Reading an antibody interface on a Chitinophaga helix-turn-helix protein

A lysine sits near the end of a helix, close to several arginines, on a helix-turn-helix domain-containing protein from Chitinophaga. That positive patch is part of the site our antibody Fv faces. Every structure and outcome here is a computed prediction, and none comes from an assay.

Target: MPKKLEIVLLFAENLRRIRKEKGYSLRKLESRCVKIDNADLSRYEHADKNLYIGTLEEIAKALEVLAAELLLPPGYEIRKKE

Starting Fv: VH: QVQLKESGPGLVAPSQSLSITCTVSGFSLTSYPVNWVRQPPGKGLEWLGMIRGNGRTSYNSALKSRLSISKDNSKSQVFLKMNSLHTDDTARYYCARAYFATMDYWGQGTTLTVSS VL: DIQMTQSPASLSASVGETVTITCRASGNDDDIDAWYQQKQGKSPQLLVYYEYNLADGVPSRFSGSGSGTQYSLKINSLQPEDFGSYYCQHYWGNLWTFGGGTKLEIK

Folding the sequences together gives this model.
């Protein structure tokens, strides 16, 4: 079986974690997206599908987070400079 | 490798307080959250609470008034404290590392018996 | 808080049989975050994550599935080492919830 890209795995893990922390079902998140449907979101969360950077932006907007937050490995955080 | 190990008093009288320590190795407590989970004899798993890398905590709402979770990052230790113990608190207590929305490594657990 | 309804609570089966364990969340969340296996006297171990992904070292006779409000763990061709207890788990709003568990006994 071909290996999945590490960045795609991190995206899947972060997407699922952040969505659930914010209390969004896949259907609720879909309703906040313009072009991304529930089935695509499920595939992203299972790392079954690669994504375009525009898709990353749309999902980040729907979750109200920075796009970079969806790519972080464990132990990293983002802080806004003053 | 990632390991977690619980240690506690074993036997405690009702109305007293519990203090259990989880000592971790193979990862930093600033990088991964740690969960506490208990299991009464012959029964299922019950989540107690979580402490995150930044020190923020979340607790089981039914037990929140009696629970406190803290940690010492430099000693790689997480602490569970529970007040006003009842015999119903008799259980095996585990700590487990959170990895995103899962618990990927568990300690062996330590048994607490609450009895007069 | 979210409640997880897991069934059956206990089940007996013979080596070589196929068994299915189910788990239902009380909300409209359409995913399961993990299934754990706990052998007698041992700590739980991660078995399946995010509905159907197998943790490292888990045999392919285990599979997870589900949609909507109901999720399943299936064990094909049951082996003696598979007996023990199984728990589903959900993560929501920084809170963790386990199903009630299923004790699998091999005849």
């Amino acid at each position: 079986m071909p290996k999945k890209l590490e960045i795609v795995l991190l995206f899947a893990e972060n997407l699922r974690r952040i969505r659930k922390e914010k209390g969004y079902s896949l259907r609720k998140l879909e309703s906040r997206c313009v072009k991304i449907d529930n089935a695509d979101l499920s595939r992203y969360e299972h790392a079954d599908k690669n994504l375009y950077i525009g898709t990353l932006e749309e999902i980040a907007k729907a979750l109200e987070v920075l796009a970079a937050e969806l790519l972080l490995p464990p132990g990293y955080e983002i802080r806004k400079k003053e | 490798q990632v390991q977690l190990k619980e240690s506690g008093p074993g036997l405690v009288a009702p109305s007293q307080s519990l203090s259990i320590t989880c000592t971790v190795s193979g990862f930093s407590l600033t990088s991964y959250p740690v969960n506490w989970v208990r299991q009464p004899p012959g029964k299922g798993l019950e989540w107690l609470g979580m402490i995150r890398g930044n020190g923020r905590t979340s607790y089981n709402s039914a037990l929140k008034s009696r629970l406190s979770i803290s940690k010492d990052n430099s000693k790689s230790q997480v602490f569970l404290k529970m007040n006003s113990l009842h015999t119903d608190d008799t259980a095996r207590y585990y700590c487990a590392r959170a990895y995103f929305a899962t618990m990927d490594y568990w300690g062996q657990g330590t048994t607490l018996t609450v009895s007069s | 808080d979210i409640q997880m309804t897991q069934s059956p609570a206990s089940l007996s089966a013979s080596v070589g049989e196929t068994v299915t364990i189910t788990c239902r969340a009380s909300g409209n969340d359409d995913d399961i975050d993990a299934w754990y296996q706990q052998k007698q006297g041992k700590s739980p171990q991660l078995l399946v994550y995010y509905e159907y992904n197998l943790a490292d070292g888990v045999p392919s006779r285990f599979s997870g599935s589900g949609s909507g409000t109901q999720y399943s763990l299936k064990i094909n061709s049951l082996q003696p080492e598979d007996f023990g207890s199984y728990y589903c788990q959900h993560y929501w709003g920084n809170l963790w919830t386990f199903g009630g568990g299923t004790k699998l006994e091999i005849k």

HC and LC mark heavy- and light-chain residues, numbered sequentially along each chain, and residues without a prefix belong to the target. Each mutant is made from the baseline, the best design so far, and compared with it.

1. Is the HC Y99F + LC W92F mutant predicted to bind worse than the baseline? Yes, worse. In CDR-L3, LC W92 lies against K20, G23 and Y24, and the smaller phenylalanine loses K20. In CDR-H3, HC Y99 grazes E13 and P74, while its replacement grazes only E13. LC N94 picks up E21, but ring coverage shrinks at both changed sites, and either could be responsible.

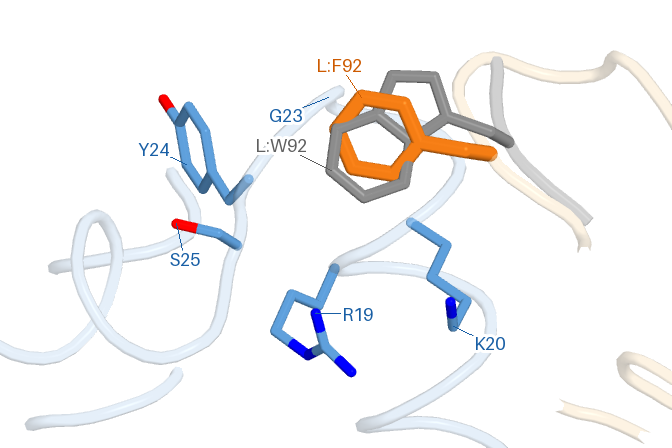
LC W92F near K20, G23 and Y24, with the old side chain gray, the new one orange and target residues blue. The close-ups each come from a single predicted structure, whose polar contacts are dashed; the discussion ignores those that don't recur across predictions.

2. Is predicted binding lost with LC G93K? No, it's gained, and this becomes the baseline. The backbone hydrogen bond from this CDR-L3 position to K20 survives, and the new side chain rests against G23. LC H90 also gains a hydrogen bond to K20. The lysine forms no salt bridge, so added packing is the likelier explanation.

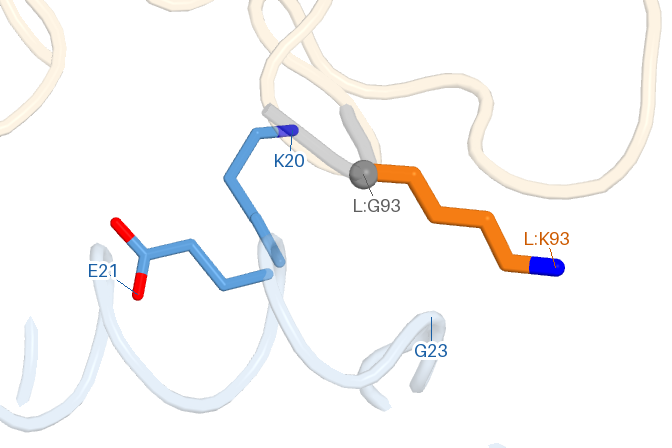
LC G93K beside K20, E21 and G23.

3. After LC Y91I, how well should the antibody bind? Probably far less well than before. This CDR-L3 tyrosine packs against K20 and E21, hydrogen-bonds to E21 and holds K20 through a backbone bond. Isoleucine has neither its ring nor its hydroxyl. The mutant yields no reliable pose, so we cannot say which contacts give way.

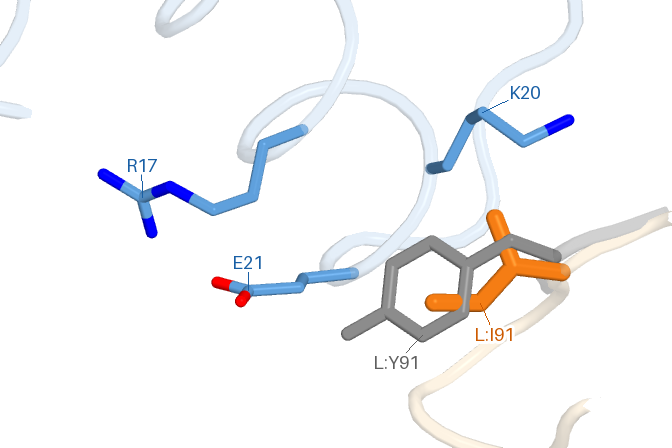
LC Y91I with R17, K20 and E21.

4. Relative to the baseline, is LC Y50P a tighter or a looser binder in the model? Much looser. In CDR-L2, LC Y50 hydrogen-bonds to E13, lies against E13 and R16, and makes a backbone hydrogen bond with H46. The mutant cannot be placed with confidence. Proline removes the aromatic ring and constrains the backbone, and either could matter.

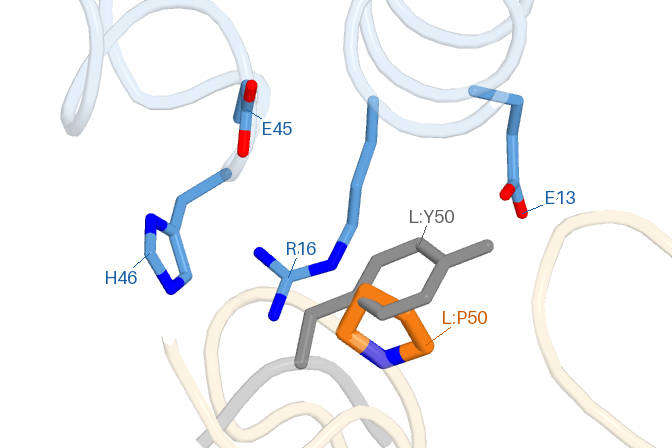
LC Y50P, laid onto the earlier design's pose, with E13, R16, E45 and H46.

5. Compare HC R52E + LC D29T with the baseline: which is predicted to bind more tightly? The mutant, so both changes carry forward. HC position 52, in CDR-H2, makes no lasting contact with either side chain. In CDR-L1, LC D29 trades salt bridges with R19 and K20 for a threonine that only brushes R19, S25 and L26. LC D30 gains packing on L26, and LC D31 gains packing on K20 but loses its bridge to R16. These contacts don't explain the gain, and neither change can claim it alone.

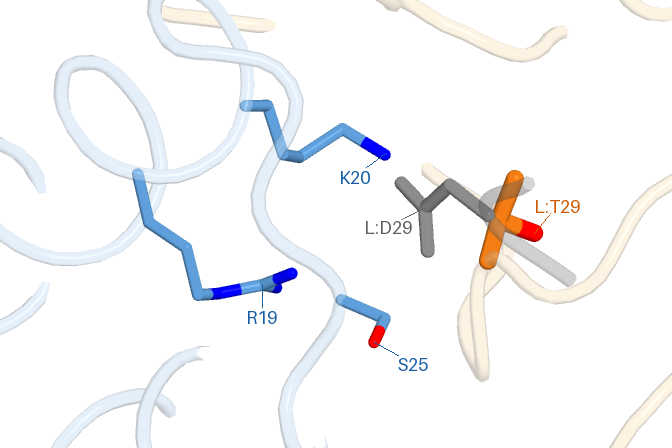
LC D29T near R19, K20 and S25.

6. Is HC F100Y + LC D30Y expected to bind worse than the baseline? Yes, far worse, and no dependable pose emerges. In CDR-H3, HC F100 nestles among E13, N14, R17 and P74, while LC D30 in CDR-L1 touches L26 and pairs with R27. One change adds a hydroxyl to a well-packed ring, and the other replaces a complementary charge with bulk. Either might cause the decline.

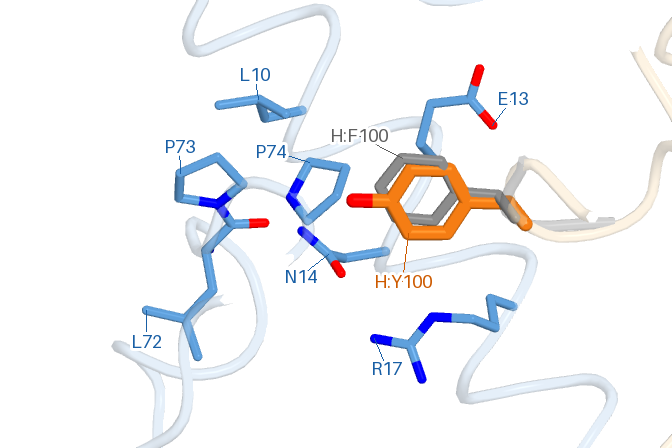
HC F100Y, laid onto the earlier design's pose, among L10, E13, N14, R17 and P74.

7. Does the model lose binding with HC Y32V + LC W92S? Yes, binding declines sharply. HC Y32 in CDR-H1 leans on P74, but valine makes no stable contact. Serine merely skims K20 and G23, where LC W92 covered both along with Y24. The hydrogen bonds from HC S31 to G75 and LC Y91 to E21 also vanish, though LC D31 regains its bridge to R16. Losing aromatic surface at both ends of the site plausibly loosens the whole fit.

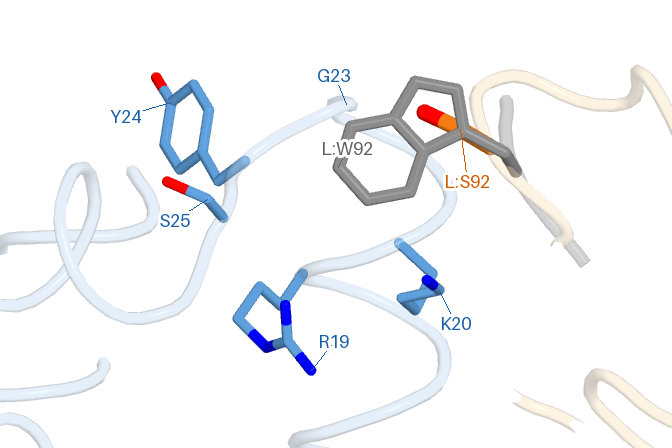
LC W92S beside K20, G23 and Y24.

8. After HC A101I, how well is the antibody expected to bind? Probably better than before, and we have a new baseline. This CDR-H3 alanine has no persistent contact, whereas isoleucine reaches R16 and R17. Next door, HC F100 adds L10, although LC D30 loses its packing on L26. Arginine has a hydrocarbon stretch beneath its charged tip, so a larger nonpolar side chain probably finds useful surface here.

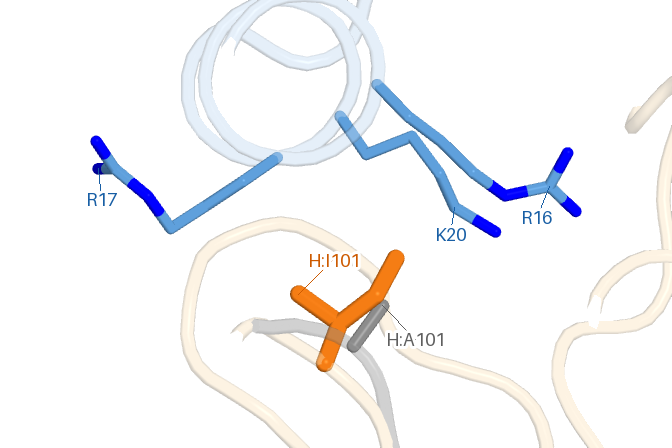
HC A101I with R16, R17 and K20.

9. Is LC E51P computed to be a tighter or a looser binder than the baseline? Looser. This CDR-L2 glutamate forms a salt bridge with R16 and a hydrogen bond with H46, while proline only rests against H46. The bridge to R19 also shifts from LC D31 to LC D30. The lost polar bonds are a likely cause, though proline may also distort the loop.

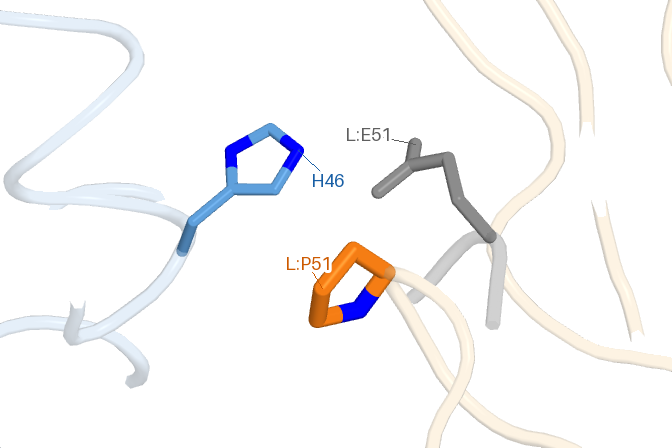
LC E51P beside H46, with the old binder laid onto the new pose.

10. Compare LC Y91W with the baseline: which binds more tightly in the prediction? Neither; they look equivalent, and the tyrosine stays. Tryptophan keeps the backbone bond to K20 and the packing on K20 and E21, and it reaches R17. The hydrogen bond to E21 goes, as do the contacts of HC F100 with R17 and LC H90 with K20. Set beside the isoleucine result, this suggests that a broad ring matters more than the hydroxyl.

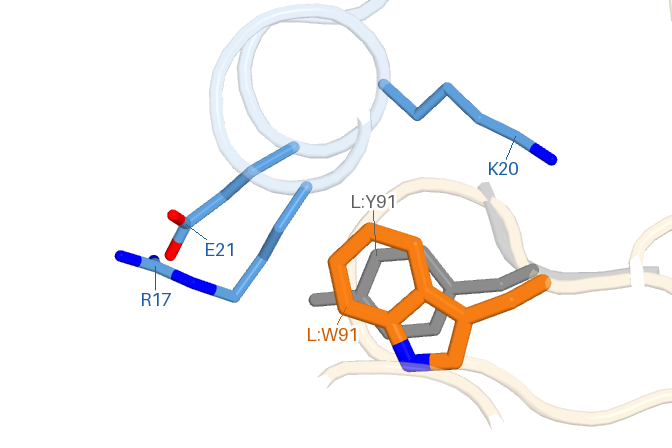
LC Y91W with R17, K20 and E21.

11. Is the LC N28D mutant predicted to bind worse than the baseline? No, they're comparable, and the baseline stands. Both side chains only graze S25 from the edge of CDR-L1. Extra negative charge apparently earns nothing without a positive partner in reach.

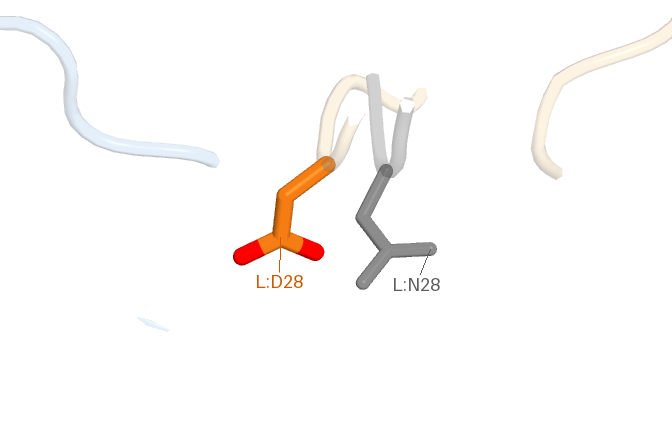
LC N28D, with no target residue close enough to be drawn.

12. Is modelled binding lost with LC K93Q? No, it's preserved, though without a gain the lysine stays. Glutamine keeps both the backbone bond to K20 and the packing on G23. The earlier benefit of lysine therefore probably comes from having a long side chain here, with the charge dispensable.

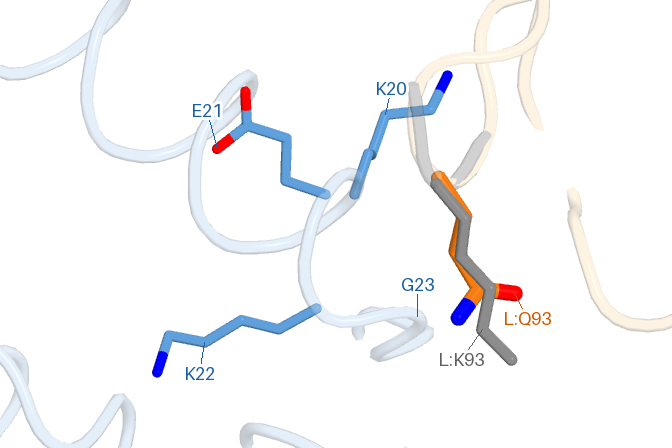
LC K93Q near K20, E21, K22 and G23.

13. After LC Y50E, how well should the antibody bind? Probably much less well than before. Glutamate retains the packing on R16 and the backbone bond with H46, but it puts a negative charge beside E13, where tyrosine packed and hydrogen-bonded. LC D31 also loses its packing on R16 and K20. Repulsion likely contributes, but since proline also fares badly, the missing tyrosine may be the common cause.

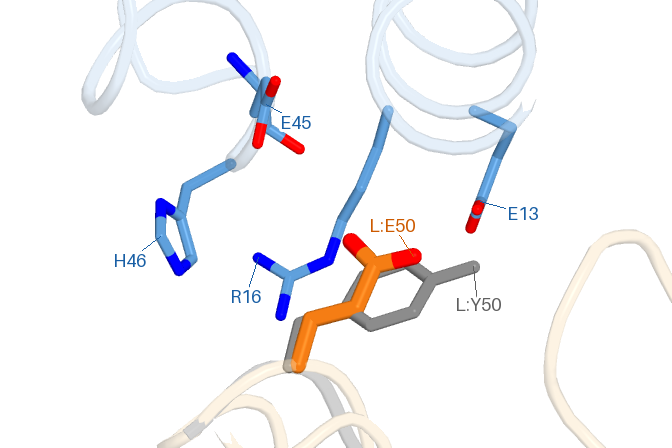
LC Y50E with E13, R16, E45 and H46.

14. Relative to the baseline, is LC Y52E + LC Y91I a tighter or a looser predicted binder? Looser. In CDR-L2, LC Y52 lies on H46 and hydrogen-bonds to D48, whereas glutamate loses both and brings like charges together. LC I91 holds K20 but lets go of E21, which HC R56 and LC N94 now contact. That compensation might explain why the drop is milder than with LC Y91I alone, but the baseline has also changed since then.

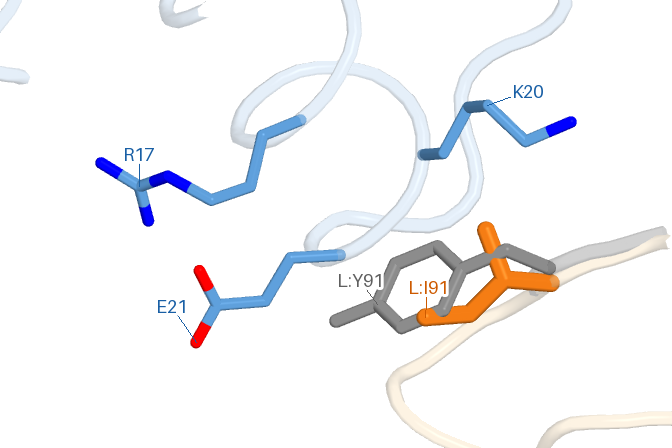
LC Y91I beside R17, K20 and E21.

15. Compare HC F100Y + LC K93G with the baseline: which is expected to bind more tightly? The baseline. HC Y100 gains a hydrogen bond to the backbone of L72 and keeps E13 and P74, but gives up L10, N14 and R17. Glycine retains the backbone bond to K20 and loses G23. Since this undoes an earlier improvement, we cannot assign the decline to the tyrosine alone.

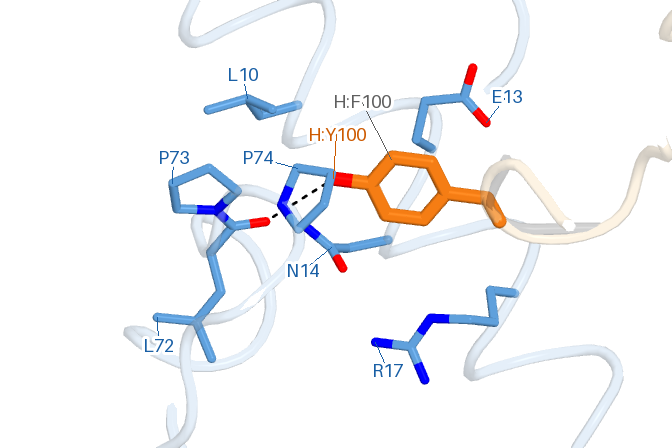
HC F100Y among L10, E13, N14, R17, L72 and P74.

The best design overall is mutant 8, carrying HC R52E + HC A101I + LC D29T + LC G93K. It is predicted to bind far better than the starting Fv, with a confidently modelled interface.

Final Fv: VH: QVQLKESGPGLVAPSQSLSITCTVSGFSLTSYPVNWVRQPPGKGLEWLGMIEGNGRTSYNSALKSRLSISKDNSKSQVFLKMNSLHTDDTARYYCARAYFITMDYWGQGTTLTVSS VL: DIQMTQSPASLSASVGETVTITCRASGNTDDIDAWYQQKQGKSPQLLVYYEYNLADGVPSRFSGSGSGTQYSLKINSLQPEDFGSYYCQHYWKNLWTFGGGTKLEIK

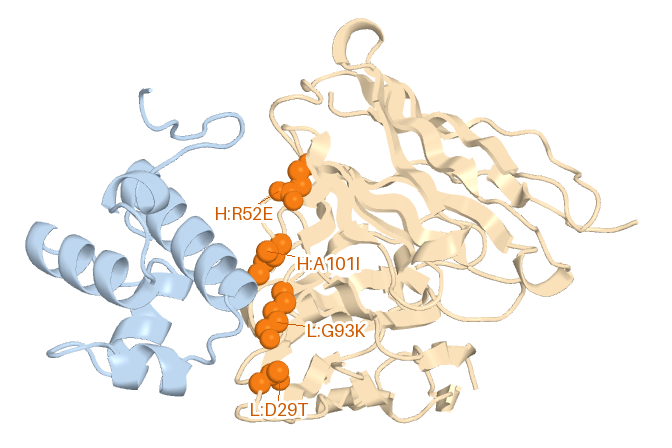
The final complex, with the target pale blue, the binder pale orange and side chains that differ from the start as orange spheres.

So what does this target want? The predictions favor acids facing its basic helix, with LC D31, LC D33 and LC E51 pairing among R16, R19 and K20. They also favor packing around those charges: tyrosine at LC 50 against E13 and R16, tyrosine or tryptophan at LC 91 over K20 and E21, isoleucine at HC 101 against R16 and R17, and lysine or glutamine at LC 93 over G23. On the less direct evidence of paired changes, they favor keeping HC Y32 and HC F100 by P74, LC Y52 by H46 and LC W92 by Y24.

They disfavor shrinking those rings, putting proline at LC 50 or 51, and placing acids beside E13 or, less certainly, D48. Negative charge appears useful only where a suitable partner can meet it.